# Fitting a nanobody to the helices of an AraC family regulator

A protein surface that interleaves charges, uncharged polar groups and small hydrophobic patches poses a double problem: a binder must cover the greasy parts while finding partners for the polar groups it buries. Such a site, formed by helices and a short loop, lies on an AraC family transcriptional regulator from Pseudomonas sp. v388.

Target, possibly one domain of the protein: MMNSITRPLSISQVAQGCSLSRSHFSRAFKKNTGYSPQDWFLHAKIERSKQLLESGMPITQVSLECGFADQSHFTRTFTRKTGQSPMAWRRAQIRD

Starting nanobody: EVQLVESGGGLVQAGGSLRLSCVASGITIKNHLMAWYRQPPGNERDWVATIIGSLPYYADSVKGRFTVSRDNAKNTLYLQMNSLEPEDTATYYCWDANYRIWGQGTLVTVSS

Each chain is numbered sequentially, without an antibody numbering scheme. All structures and outcomes here were computed, and no binding was measured. Every swap was made in the nanobody and judged against the baseline, the best design up to that point.

## 1. Y57H

Tyr57, in CDR2, hydrogen-bonded to the target's Arg48 and lay against Leu52, Met57 and Glu65. The predicted effect of Y57H was a much looser hold, and the swap was dropped. No reliable pose emerged. The smaller, more polar histidine probably could not span the same partners.

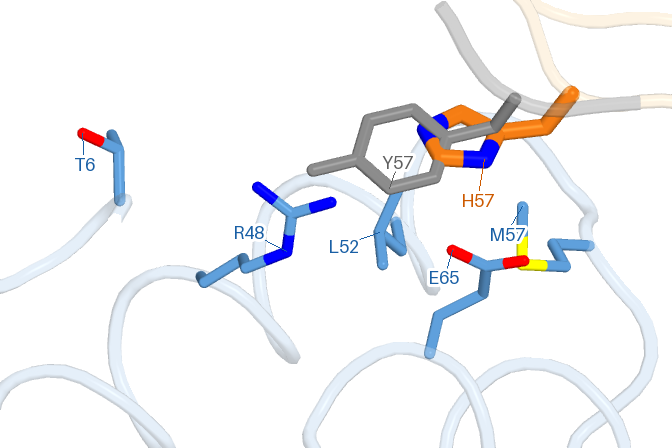
Y57H near target Arg48, Leu52, Met57 and Glu65, with the old side chain gray, the new one orange and target residues blue. Each close-up shows one of several predicted models, with close polar atoms joined by dashes; the description keeps to bonds found in a majority of the models.

## 2. I52Y/R100Y

Ile52 in CDR2 rested on the target's Gln51, while Arg100 in CDR3 formed a salt bridge with Glu54 and bonded to the Gln93 backbone. With both turned to tyrosine, predicted binding fell steeply, and the pair was discarded. The complex could not be placed with confidence. Either added bulk or lost charge might have been responsible.

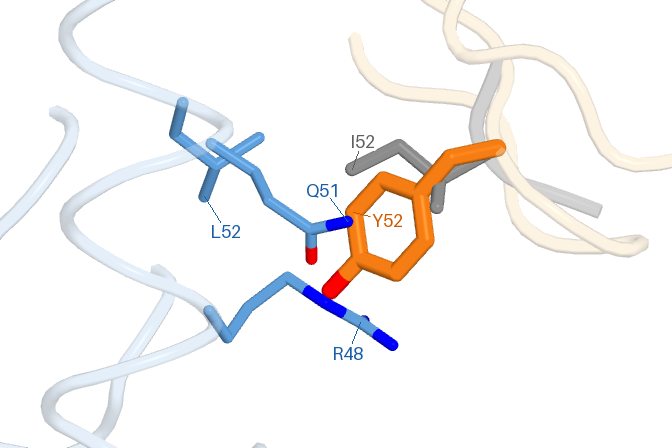
I52Y, overlaid on the earlier pose, near target Arg48, Gln51 and Leu52.

## 3. T50G

Thr50, in CDR2, sat against the target's Ser55 and hydrogen-bonded to it. Relative to the baseline, T50G made the modelled interaction far weaker, so threonine stayed. The pose became uncertain, plausibly because glycine supplies neither a hydroxyl nor a surface for packing.

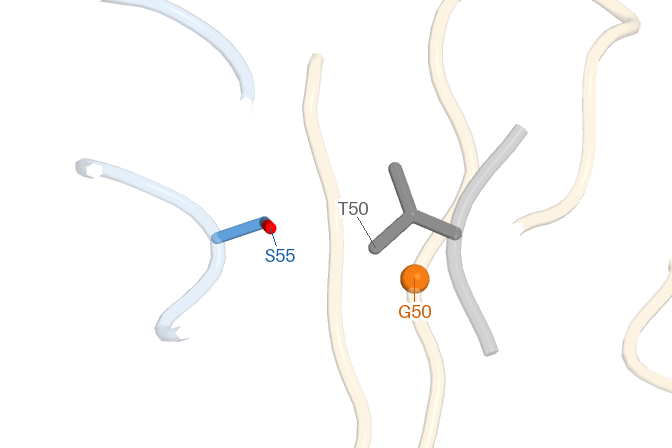
T50G beside target Ser55.

## 4. T50K

Lysine next replaced the same partner of target Ser55. On prediction, T50K was a heavy loser for binding and was set aside. No dependable pose was found. A long, charged chain probably had little room where threonine had fitted.

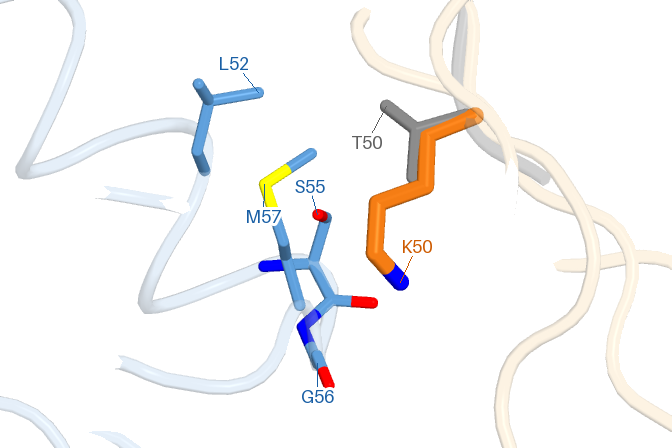
T50K, overlaid on the earlier pose, near target Leu52, Ser55, Gly56 and Met57.

## 5. L33R/Y57F

Leu33, in CDR1, touched the target's Gln51 and Ser55, and Tyr57 still bonded to Arg48. The L33R/Y57F variant was expected to bind worse and was not kept. Its pose was unresolved. Phenylalanine lacks the bonding hydroxyl and arginine adds bulk and charge, but their effects could not be separated.

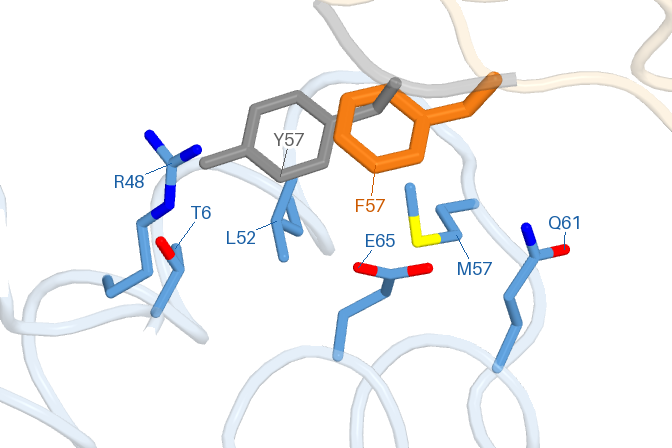
Y57F near target Arg48, Leu52, Met57 and Glu65.

## 6. A97T

Ala97, in CDR3, only grazed the target's Glu54. With A97T the computed hold was tighter, and this variant became the baseline. Thr97 packed against Glu54, which lost its contact with binder Trp95 and its salt bridge to Arg100. The closer fit apparently outweighed those losses.

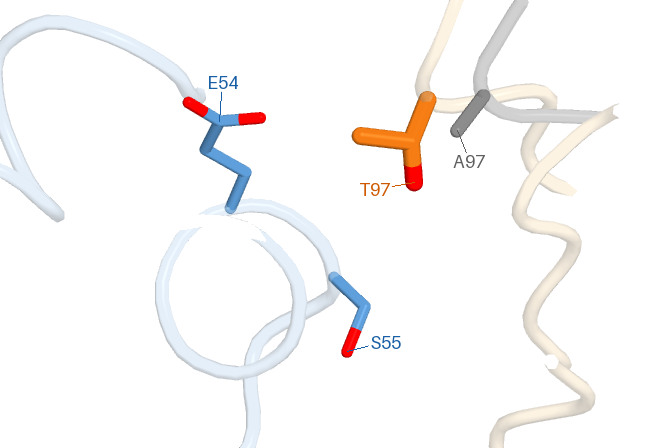
A97T beside target Glu54 and Ser55.

## 7. L33P

Leu33, which lay against the target's Gln51 and Ser55, became proline. Predicted binding rose, and L33P joined A97T in the baseline. Pro33 touched only Gln51, but binder Ala35 now met Ser55, and Trp95 hydrogen-bonded to the Glu54 backbone. A more compact residue may have let its neighbours settle onto the helix.

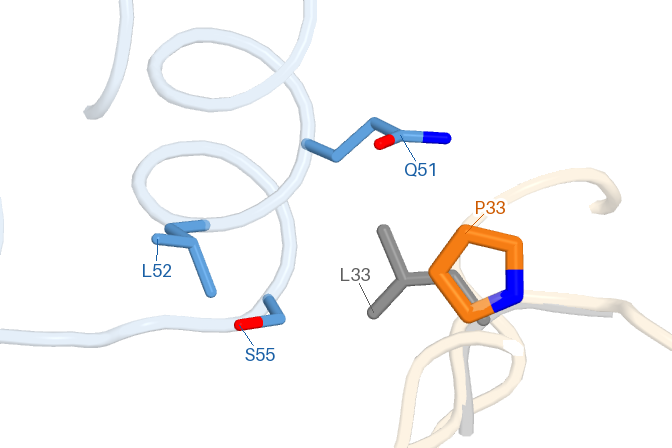
L33P near target Gln51, Leu52 and Ser55.

## 8. T50I

Isoleucine replaced Thr50, the hydrogen-bond partner of target Ser55. The modelled interaction was far weaker than the baseline's, and the swap was rejected. No convincing pose remained. Isoleucine keeps threonine's branching but is larger and has no hydroxyl, so shape alone seemed insufficient.

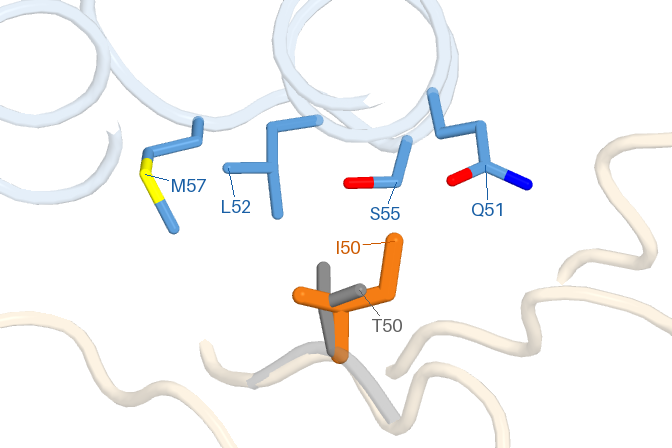
T50I, overlaid on the earlier pose, near target Gln51, Leu52, Ser55 and Met57.

## 9. Y58D

Tyr58, in CDR2, hydrogen-bonded through its backbone to the target's Gln61. Y58D counted as a predicted loser for binding and went no further. Asp58 kept that bond, so the contacts did not explain the decline.

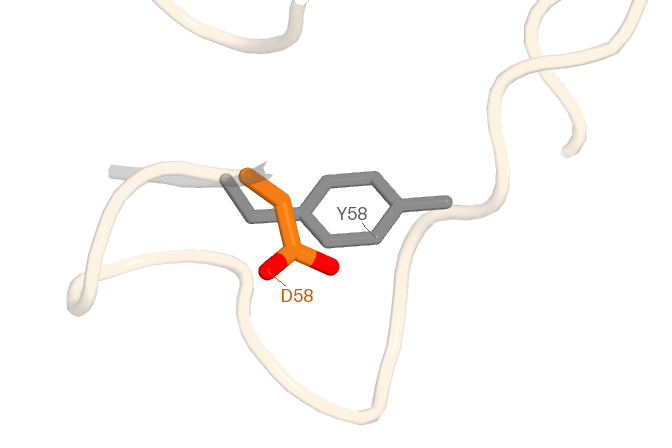
Y58D, with no target residue near enough to draw.

## 10. Y58G

Tyr58, with its backbone bond to target Gln61, next lost its side chain altogether. The Y58G variant was expected to bind worse, and tyrosine was retained. Again the bond survived. Both results hinted that the ring helped indirectly, perhaps by supporting the nanobody's own structure.

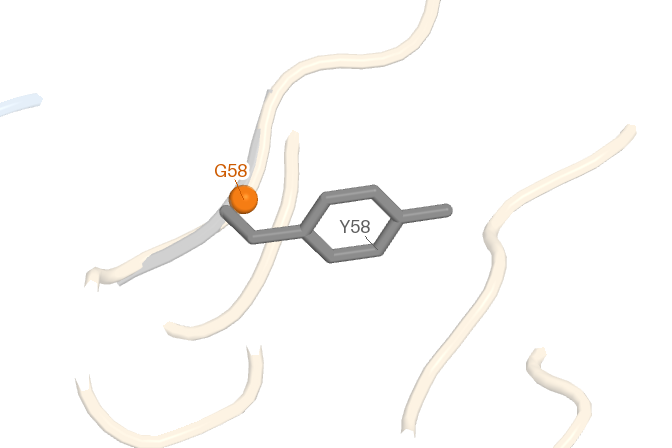
Y58G, with no target residue within drawing range.

## 11. I52R/P56T

Ile52 by now packed against the target's Arg48, Gln51 and Leu52, while Pro56 in CDR2 had no lasting target contact. I52R/P56T loosened the predicted hold greatly and was abandoned. Arg52 bonded to Gln51 but brought its positive charge against Arg48, which lost its bond to binder Tyr57. Repulsion was a likely cause, although Thr56, still away from the target, could have altered the loop.

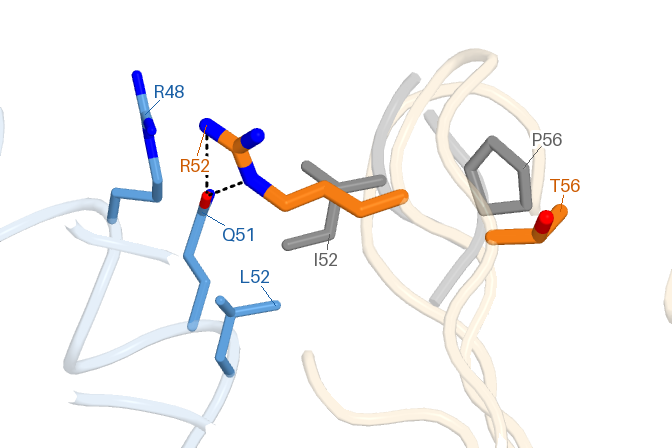
I52R/P56T near target Arg48, Gln51 and Leu52.

## 12. Y57A/R100S

Tyr57 spanned the target's Arg48, Leu52, Met57 and Glu65, and Arg100 now bonded to and lay against Gln93. Given Y57A/R100S, computed binding dropped sharply, leaving the baseline unchanged. No trustworthy pose was obtained. Shortening both side chains presumably removed much contact surface, in unknown shares.

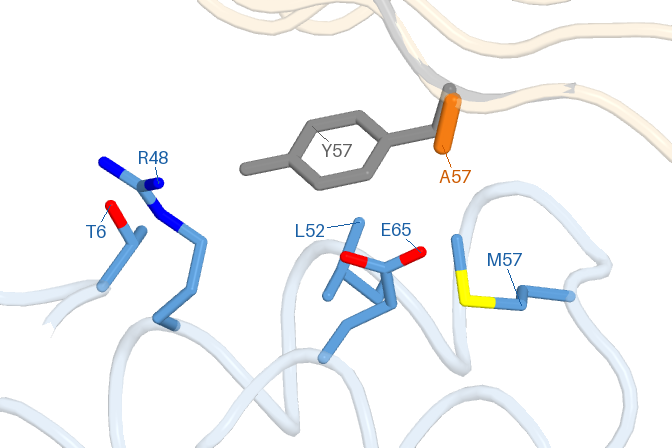
Y57A, overlaid on the earlier pose, near target Arg48, Leu52, Met57 and Glu65.

## 13. A35Y

Ala35, in CDR1, touched the target's Ser55. A35Y made the predicted interaction much weaker and was not adopted. The pose was ill defined, suggesting that a space suited to a methyl group could not take an aromatic ring.

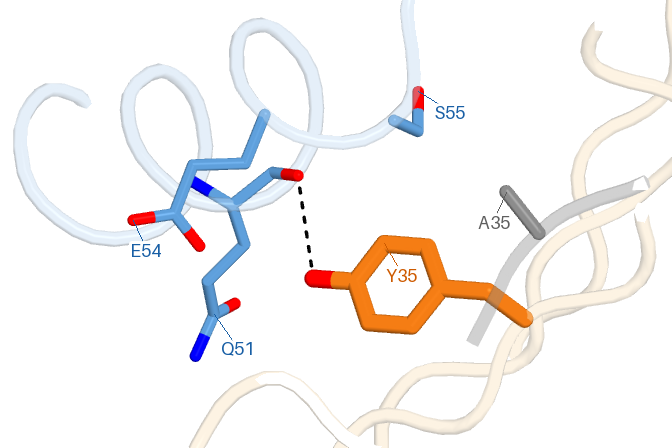
A35Y near target Gln51, Glu54 and Ser55.

## 14. W95Y

Trp95, in CDR3, bonded to the backbone of target Glu54 and covered Ser55 and Ile94. W95Y was a large predicted loss for binding, so tryptophan remained. Tyr95 merely brushed Glu54 and Gln93, and binder Tyr37 stopped packing against Ser55. Tyrosine apparently could not reproduce the indole's breadth or the placement of its NH donor.

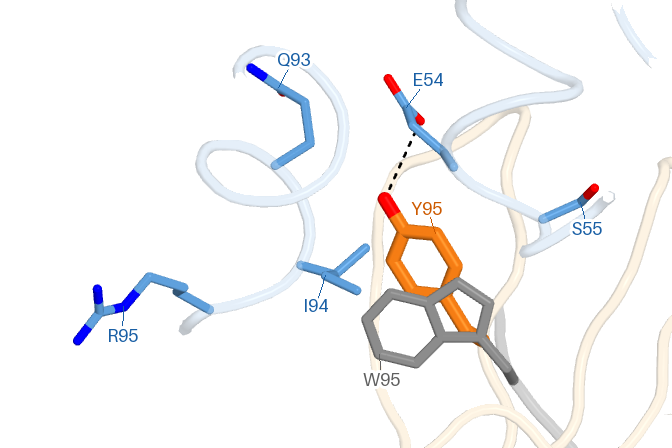
W95Y near target Glu54, Ser55, Gln93 and Ile94.

## 15. T50Q

Glutamine offered a longer polar group in place of Thr50, which bonded to target Ser55. The variant was expected to bind far worse and was discarded. Gln50 bonded to the backbones of Leu52 and Met57, touching Ser55 and Met57, while binder Thr97 gained a bond to Ser55. However, binder Pro33 left Gln51, Tyr37 lost its packing on Ser55, and Trp95 lost its bond to Glu54. The extra length seemed to buy new bonds at the expense of the surrounding fit.

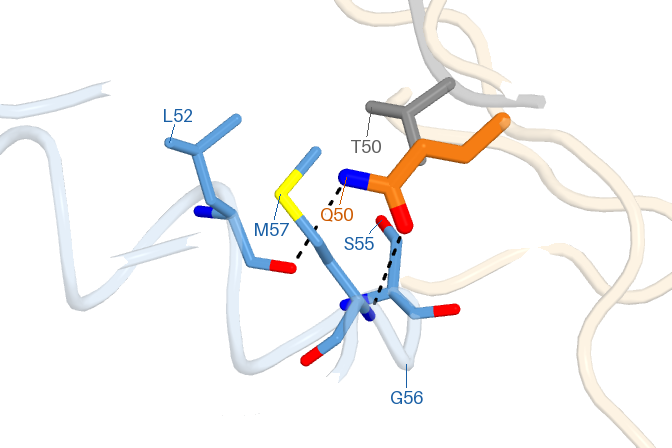
T50Q near target Leu52, Ser55, Gly56 and Met57.

## 16. I52L

Ile52, lying against the target's Arg48, Gln51 and Leu52, was exchanged for its isomer. The modelled hold with I52L was looser, and isoleucine stayed. The leucine still met Gln51 and Leu52 but missed Arg48, so the position of the branch probably mattered.

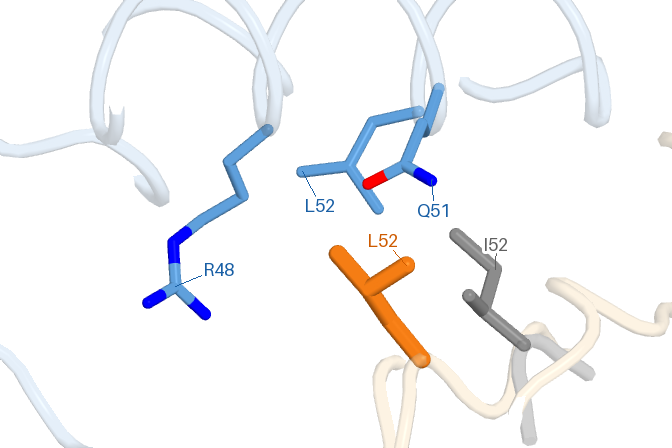
I52L near target Arg48, Gln51 and Leu52.

## 17. P33T/L55D

Pro33 rested on the target's Gln51, and Leu55 in CDR2 scarcely reached Arg48. With P33T/L55D, predicted binding rose, and both swaps were kept. Thr33 retained the packing and added a hydrogen bond to Gln51, while Asp55 formed a salt bridge with Arg48. Each supplied a complementary polar partner, but neither was tested alone.

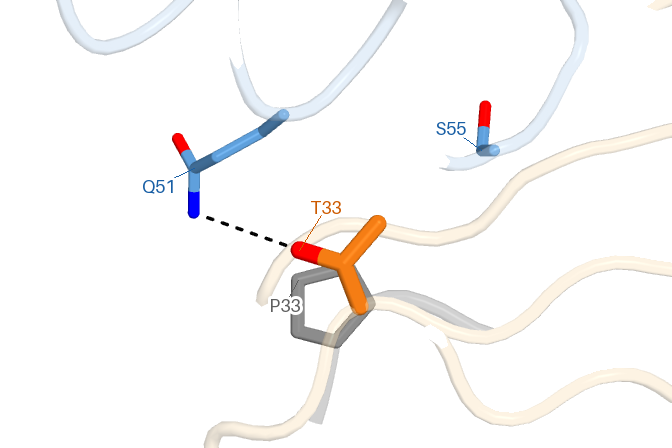
P33T beside target Gln51 and Ser55.

## What the target asks of a binder

The best design was variant 17, which differed from the start by L33T/L55D/A97T. It was predicted to bind far better than the starting nanobody, though confidence in its interface was only moderate.

Final nanobody: EVQLVESGGGLVQAGGSLRLSCVASGITIKNHTMAWYRQPPGNERDWVATIIGSDPYYADSVKGRFTVSRDNAKNTLYLQMNSLEPEDTATYYCWDTNYRIWGQGTLVTVSS

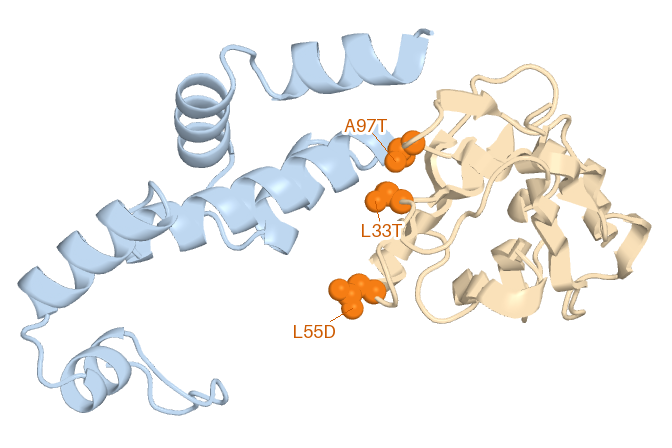
The final complex, with the target pale blue, the nanobody pale orange and side chains that differ from the start as orange spheres.

The predictions favored a close fit around target Ser55: a small residue at binder position 35, threonine's short hydroxyl-bearing chain at 50, and tryptophan at 95 reaching the Glu54 backbone and Ile94. Framework Tyr37 bonded to the Ser55 backbone and Trp47 covered Gly56, Met57, Pro58 and Gln61, though neither was varied.

Toward target Arg48 and Leu52, they favored isoleucine at binder position 52 and tyrosine at 57, with tyrosine also preferred at 58. A compact residue suited 33, and the best design paired threonine there, facing Gln51, with aspartate at 55, facing Arg48. Threonine at 97 suited Glu54. Arg100 met Gln93, but its value was never isolated.

The predictions argued against bulk near target Ser55, smaller rings at binder positions 57 and 95, and, more tentatively, positive charge beside target Arg48. New hydrogen bonds did not appear to pay when they disturbed the neighbouring contacts.